# Antibody substitutions against an NfeD-like C-terminal domain

The starting design is an antibody Fv, a paired heavy and light variable domain, set against an NfeD-like C-terminal domain-containing protein.

Target: MTVRFLNSTAARDIKPGDKIECFGEWYWVRYINYHGASLTLRLQPEDEPLSPLRENDRVVVTVPGDLMIDVEVR

Starting design: VH: EVQLLESGGGVVQPGGSLRLSCAASGFTFSKHAMNWVRQAPGRGLEWVSAIGRSGGSTYYADSVKGRFTISRDNSKNTLYLQMNSLRAEDTAVYYCAKREFSFDSSGNLILYSYWGQGTLVTVSS VL: DIVMTQSPLSLPVTPGEPASISCRSSQSLVQLNGKWILDWYLQKPGQSPQLLIYLASSRASGVPDRFSGSGSGTDFTLKISRVEAEDVGVYYCMQQQGALYTFGQGTRLEIK

Every structure and outcome here comes from computed predictions, not from laboratory measurement. Numbering runs sequentially along each chain, without an antibody numbering scheme.

The light chain's first binding loop, CDR-L1, lies along a target strand. Light Q31 and N33 pair their backbones with target T62 and V60, while light V30 rests on V63. Light I37 and Q96 press against target F23, and light Q97 against L67. Heavy A33 sits on target G24, and heavy R53 forms a salt bridge with E25.

Each step makes one substitution in the parent sequence, meaning the best design so far.

## 1. Heavy A33D

Q: Heavy A33, in CDR-H1, rests against target G24. What happens to predicted binding if it becomes aspartate?

A: Predicted binding drops sharply, and the parent sequence stays. The variant has no reliable placement on the target. A larger, charged side chain probably fits this close contact poorly, especially beside the acidic target E25.

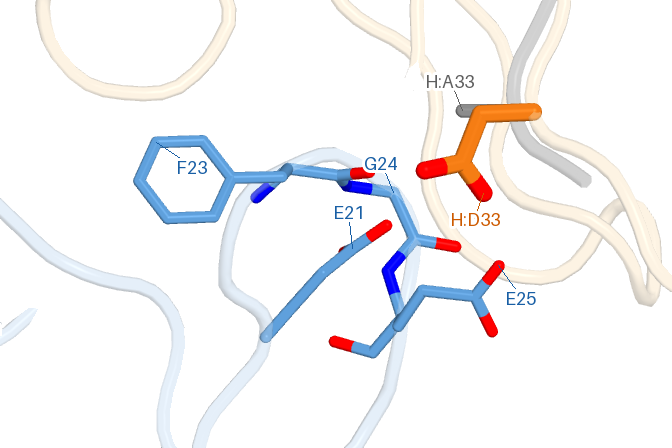
Heavy A33D in an overlay near target E21, F23, G24 and E25, with the old side chain gray, the new one orange and target residues blue. Each close-up shows one of several predicted models, with close polar atoms joined by dashes; some don't hold up in repeat predictions, and the text doesn't count them.

## 2. Light L32S

Q: Light L32, in CDR-L1, grazes target F23, V59, V60 and V61. Can the L32S variant out-bind the parent sequence in the prediction?

A: No, it is predicted to fall far short and is dropped. Its position on the target becomes uncertain. Those target residues are all hydrophobic, so leucine may provide nonpolar cover that a small, polar serine cannot.

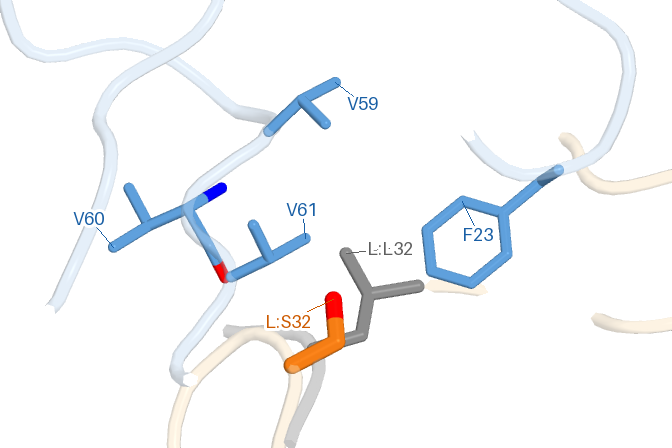
Light L32S in an overlay with target F23, V59, V60 and V61.

## 3. Light L29F

Q: Light L29, in CDR-L1, only brushes target T62. Does L29F improve predicted binding?

A: No, it is a large predicted regression, with no dependable binding arrangement, so leucine stays. So faint a contact does not explain the loss. This position often points inward to support the loop, and a bulky ring could distort it.

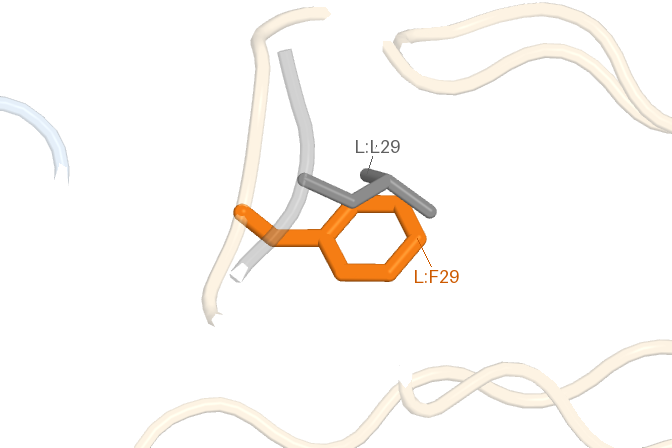
Light L29F, with no target residue close enough to be drawn.

## 4. Light Q31Y

Q: Light Q31, in CDR-L1, lies against target T62 and shares a backbone hydrogen bond with it. Would Q31Y be expected to bind any differently from the parent sequence?

A: Yes, much more weakly in the prediction, and it is set aside. No convincing complex emerges. Tyrosine has the same backbone groups, but its rigid ring may not fit against T62 as flexible glutamine does.

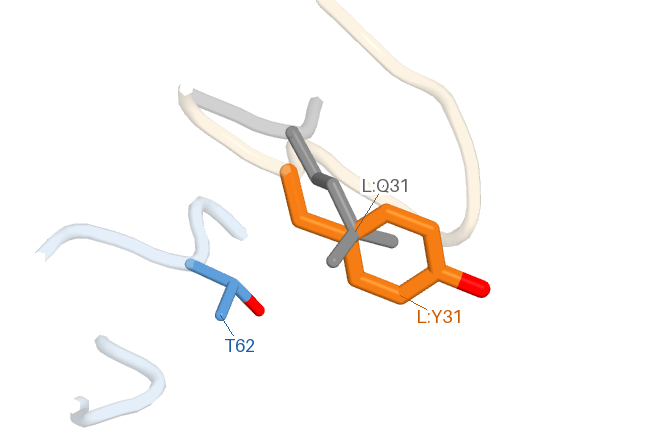
Light Q31Y in an overlay with target T62.

## 5. Light L32N

Q: Light L32 skims the hydrophobic patch of target F23, V59, V60 and V61. Is L32N predicted to be a stronger binder than the parent sequence, or a weaker one?

A: A weaker one, by prediction, so leucine remains. This variant also lacks a trustworthy placement. Asparagine is nearer to leucine in size than serine is, yet both lose, suggesting that nonpolar character matters here.

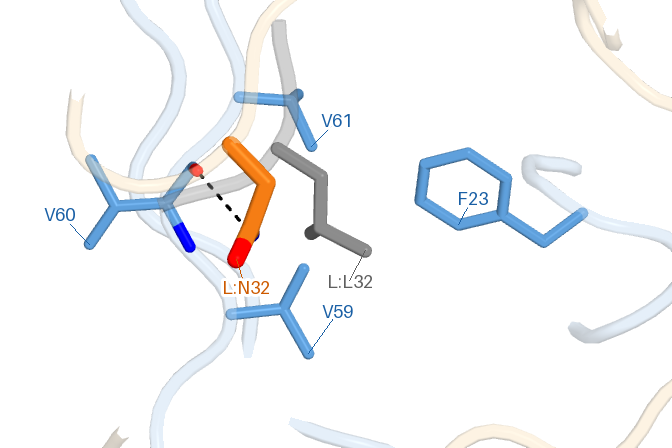
Light L32N beside target F23, V59, V60 and V61.

## 6. Light Q97K

Q: Light Q97, in CDR-L3, leans on target L67. How would you describe the predicted impact of Q97K on binding?

A: Strongly negative, most likely, and the substitution is discarded. The prediction cannot place the variant with confidence. Lysine may bring a charge against a hydrophobic residue where a neutral amide is more easily accommodated.

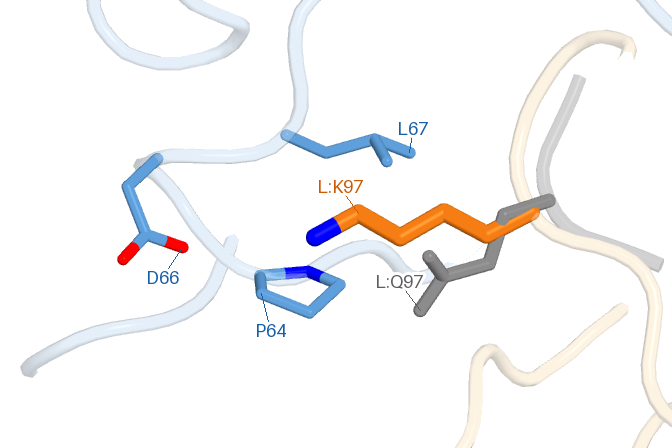
Light Q97K in an overlay with target P64, D66 and L67.

## 7. Heavy G56K

Q: Heavy G56, in CDR-H2, makes no lasting contact with the target. What happens to predicted binding when lysine replaces it?

A: Predicted binding decreases, and the starting design remains the parent sequence. No well-defined complex results. Target R4 is nearby, so repulsion between positive charges is a plausible cause.

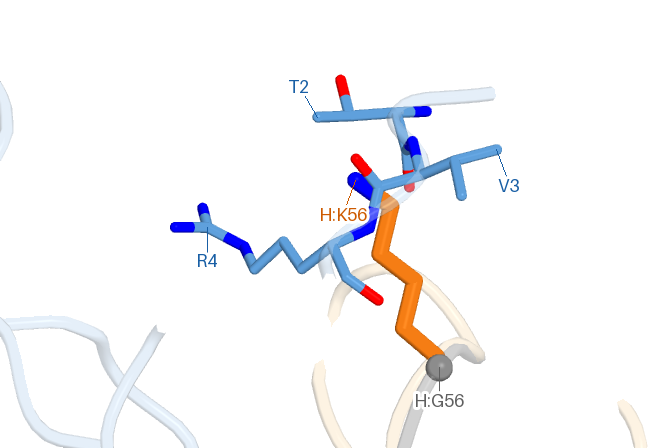
Heavy G56K in an overlay with target T2, V3 and R4.

## 8. Heavy S57T

Q: Heavy S57, in CDR-H2, makes only glancing contact with target W26. Can S57T out-bind the parent sequence in the prediction?

A: Yes, it is predicted to, and it becomes the parent sequence. Heavy T57 both hydrogen-bonds to W26 and nestles against it. Threonine keeps the hydroxyl and adds a methyl group, which probably helps it settle against the broad tryptophan ring.

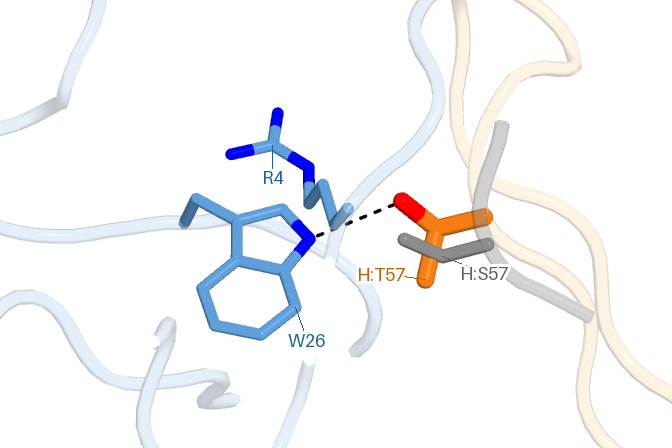
Heavy S57T in an overlay with target R4 and W26.

## 9. Light Q31S

Q: Light Q31 meets target T62 through both packing and a backbone hydrogen bond. Does Q31S represent an improvement in predicted binding?

A: No, a predicted regression, so glutamine stays. Light S31 keeps the backbone bond but loses the packing. Together with the tyrosine result, this suggests the position needs enough length to reach T62 and enough flexibility to fit.

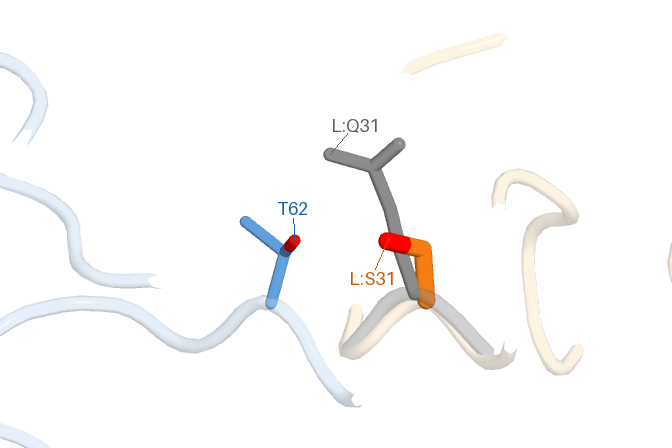
Light Q31S beside target T62.

## 10. Light V30Q

Q: Light V30, in CDR-L1, sits against target V63. Would V30Q leave predicted binding any different from that of the parent sequence?

A: Yes, predicted binding is far weaker, and valine is retained. The variant finds no reliable seat on the target. Glutamine is longer and more polar, and either property could upset a snug contact between two valines.

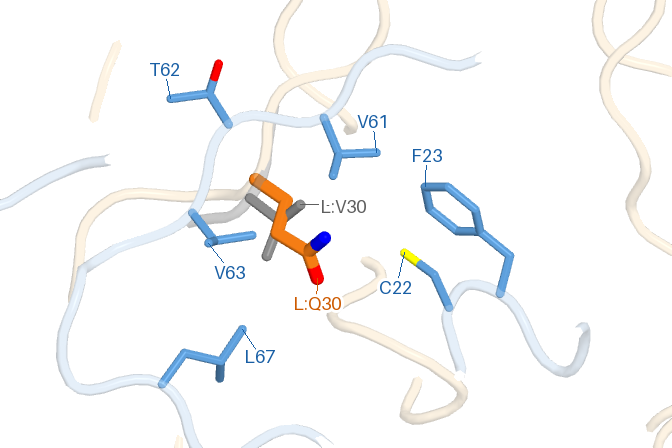
Light V30Q among target C22, F23, V61, T62, V63 and L67.

## 11. Light N33L

Q: In the parent sequence, light N33 of CDR-L1 hydrogen-bonds to the backbone of target R58 and V60, and also pairs its own backbone with V60. Is N33L predicted to be a stronger binder or a weaker one?

A: A much weaker one, by prediction, and it is not kept. How it would sit is unclear. Leucine is similar in size but has no side-chain amide, so it probably leaves target backbone groups without hydrogen-bond partners.

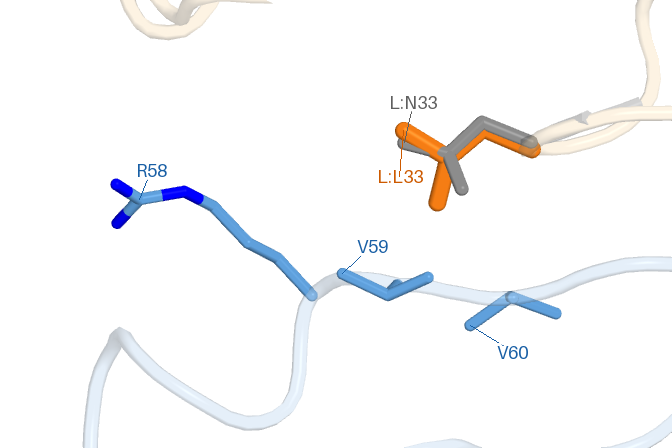
Light N33L beside target R58, V59 and V60.

## 12. Heavy G55D

Q: Heavy G55, in CDR-H2, just brushes target M1. How would you describe the predicted impact of G55D on binding?

A: Positive, most likely, so G55D joins S57T in the parent sequence. Heavy D55 only grazes target T2, which hardly explains the gain. Aspartate may steady the loop or benefit from the positive charge around the target's N-terminal segment.

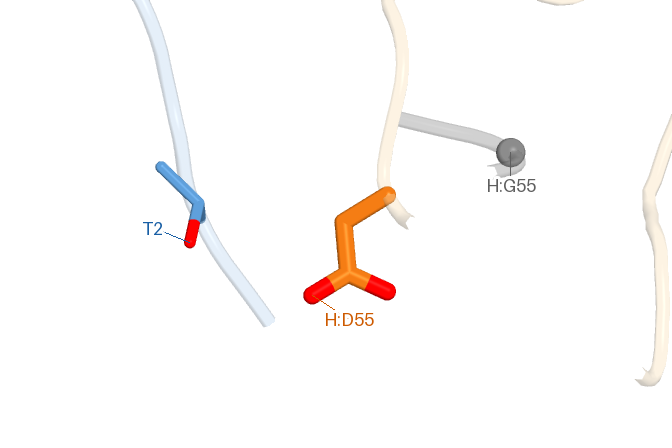
Heavy G55D beside target T2.

## 13. Heavy R53I

Q: Heavy R53, in CDR-H2, now forms salt bridges with target E25 and D47, and also meets E25 through packing and a backbone hydrogen bond. What happens to predicted binding with R53I?

A: Predicted binding falls steeply, and arginine stays. The variant has no credible placement. Short, uncharged isoleucine cannot make either salt bridge, which probably removes an important anchor.

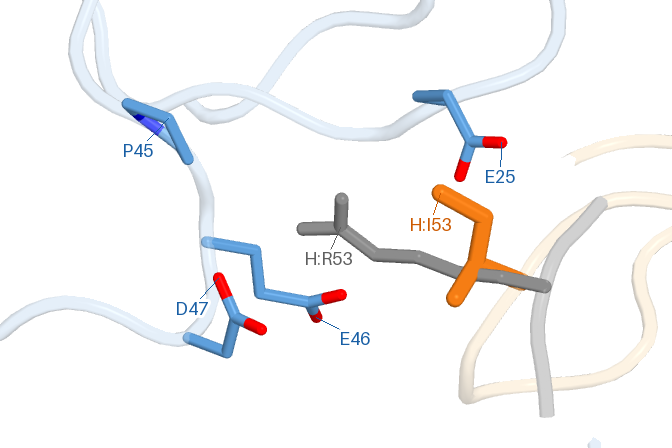
Heavy R53I in an overlay with target E25, P45, E46 and D47.

## 14. Heavy G56D

Q: Heavy G56 still has no steady partner on the target. Can G56D out-bind the parent sequence in the prediction?

A: Yes, it is predicted to, and it is carried forward. Heavy D56 lies against target T2 and R4 and forms a salt bridge with R4. Elsewhere, heavy Y59 gains packing and a hydrogen bond with target D70, while heavy R53 loses its backbone hydrogen bond to E25. Charge pairing with R4 would explain why aspartate helps where lysine hurts.

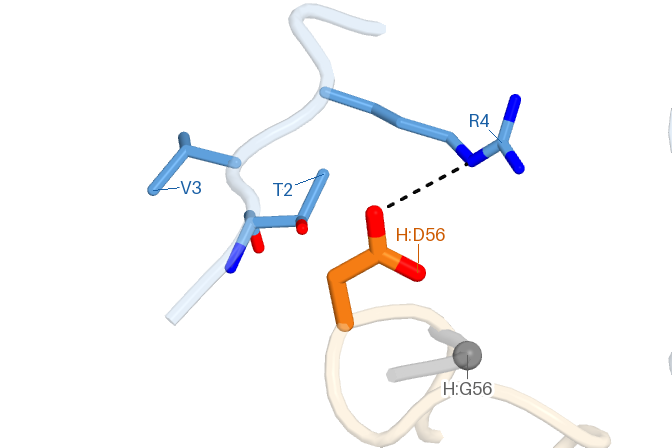
Heavy G56D in an overlay with target T2, V3 and R4.

## 15. Heavy S54T

Q: Heavy S54, in CDR-H2, has no consistent contact with the target. Does S54T improve predicted binding?

A: Yes, it is a predicted improvement and enters the parent sequence. Heavy T54 makes no consistent contact either, and heavy A33 loses a backbone hydrogen bond to target E25, so the contacts do not account for the gain. The branched side chain may favor a useful loop shape.

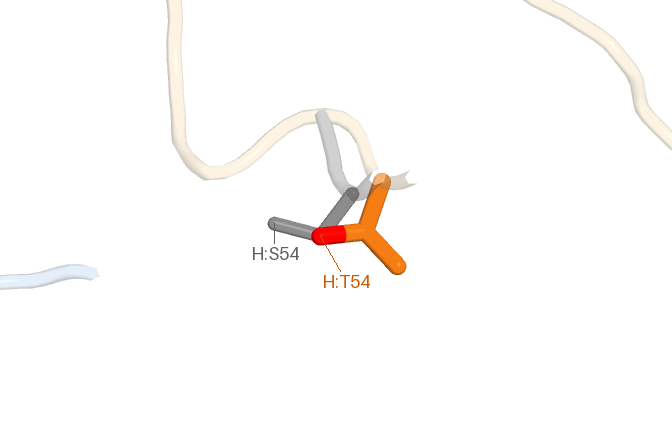
Heavy S54T, with no target residue near enough to be drawn.

## 16. Light V30M

Q: Light V30 continues to rest on target V63. Would V30M be expected to bind any differently from the parent sequence?

A: Yes, far more weakly in the prediction, so valine stays. Light M30 reaches target F23, V61, V63 and L67, but heavy D55 loses its packing on M1 and heavy D56 its hydrogen bond to T2. The longer side chain may shift the whole antibody. Since polar glutamine and nonpolar methionine both lose heavily, size and shape seem to be the constraint.

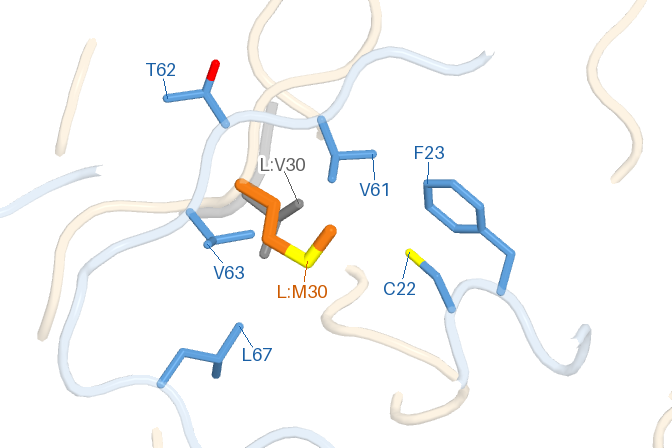
Light V30M among target C22, F23, V61, T62, V63 and L67.

## The final design

The best design is the one from step 15. It carries heavy S54T, G55D, G56D and S57T, all in CDR-H2, with the light chain unchanged. Its modelled interface is confident, and it is predicted to bind far better than the starting design.

Final design: VH: EVQLLESGGGVVQPGGSLRLSCAASGFTFSKHAMNWVRQAPGRGLEWVSAIGRTDDTTYYADSVKGRFTISRDNSKNTLYLQMNSLRAEDTAVYYCAKREFSFDSSGNLILYSYWGQGTLVTVSS VL: DIVMTQSPLSLPVTPGEPASISCRSSQSLVQLNGKWILDWYLQKPGQSPQLLIYLASSRASGVPDRFSGSGSGTDFTLKISRVEAEDVGVYYCMQQQGALYTFGQGTRLEIK

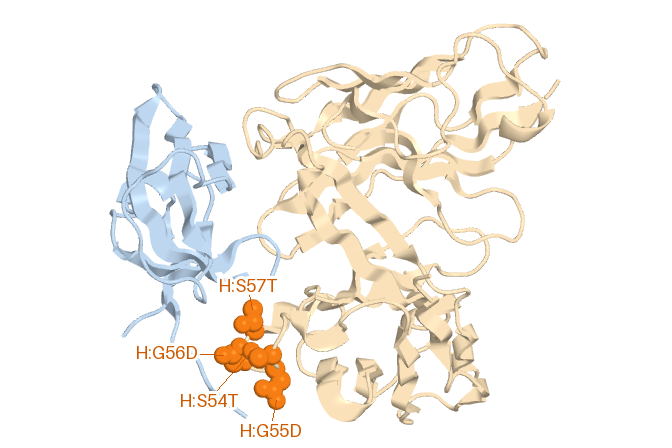
The whole final complex, with the target pale blue, the binder pale orange and the side chains that differ from the start as orange spheres.

## What this target wants from a binder

The predictions favor keeping the light chain's fit along the target strand from V59 to V63 and around F23. That means compact valine at light 30, flexible glutamine at 31, hydrophobic leucine at 32 and asparagine at 33 to bond with the target backbone. Light L29 may support this loop, while neutral light Q97 covers target L67. Light I37, Q96 and G98 also meet F23, though their importance is untested.

On the heavy chain, the predictions favor matching local charges, with R53 facing target E25 and D47, and D56 facing target R4. Threonine at heavy 57 suits target W26, and small heavy A33 is preferred to aspartate. Heavy T54 and D55 are also favored, for less certain reasons.

The predictions argue against bulkier residues at light 29 to 31, serine at light 31, polar residues at light 32, and lysine at light 97 or heavy 56. They also disfavor replacing light N33 or heavy R53 with a hydrophobic side chain. The room for predicted gains lies at the loosely engaged CDR-H2 positions, while the established contacts tested here are best preserved.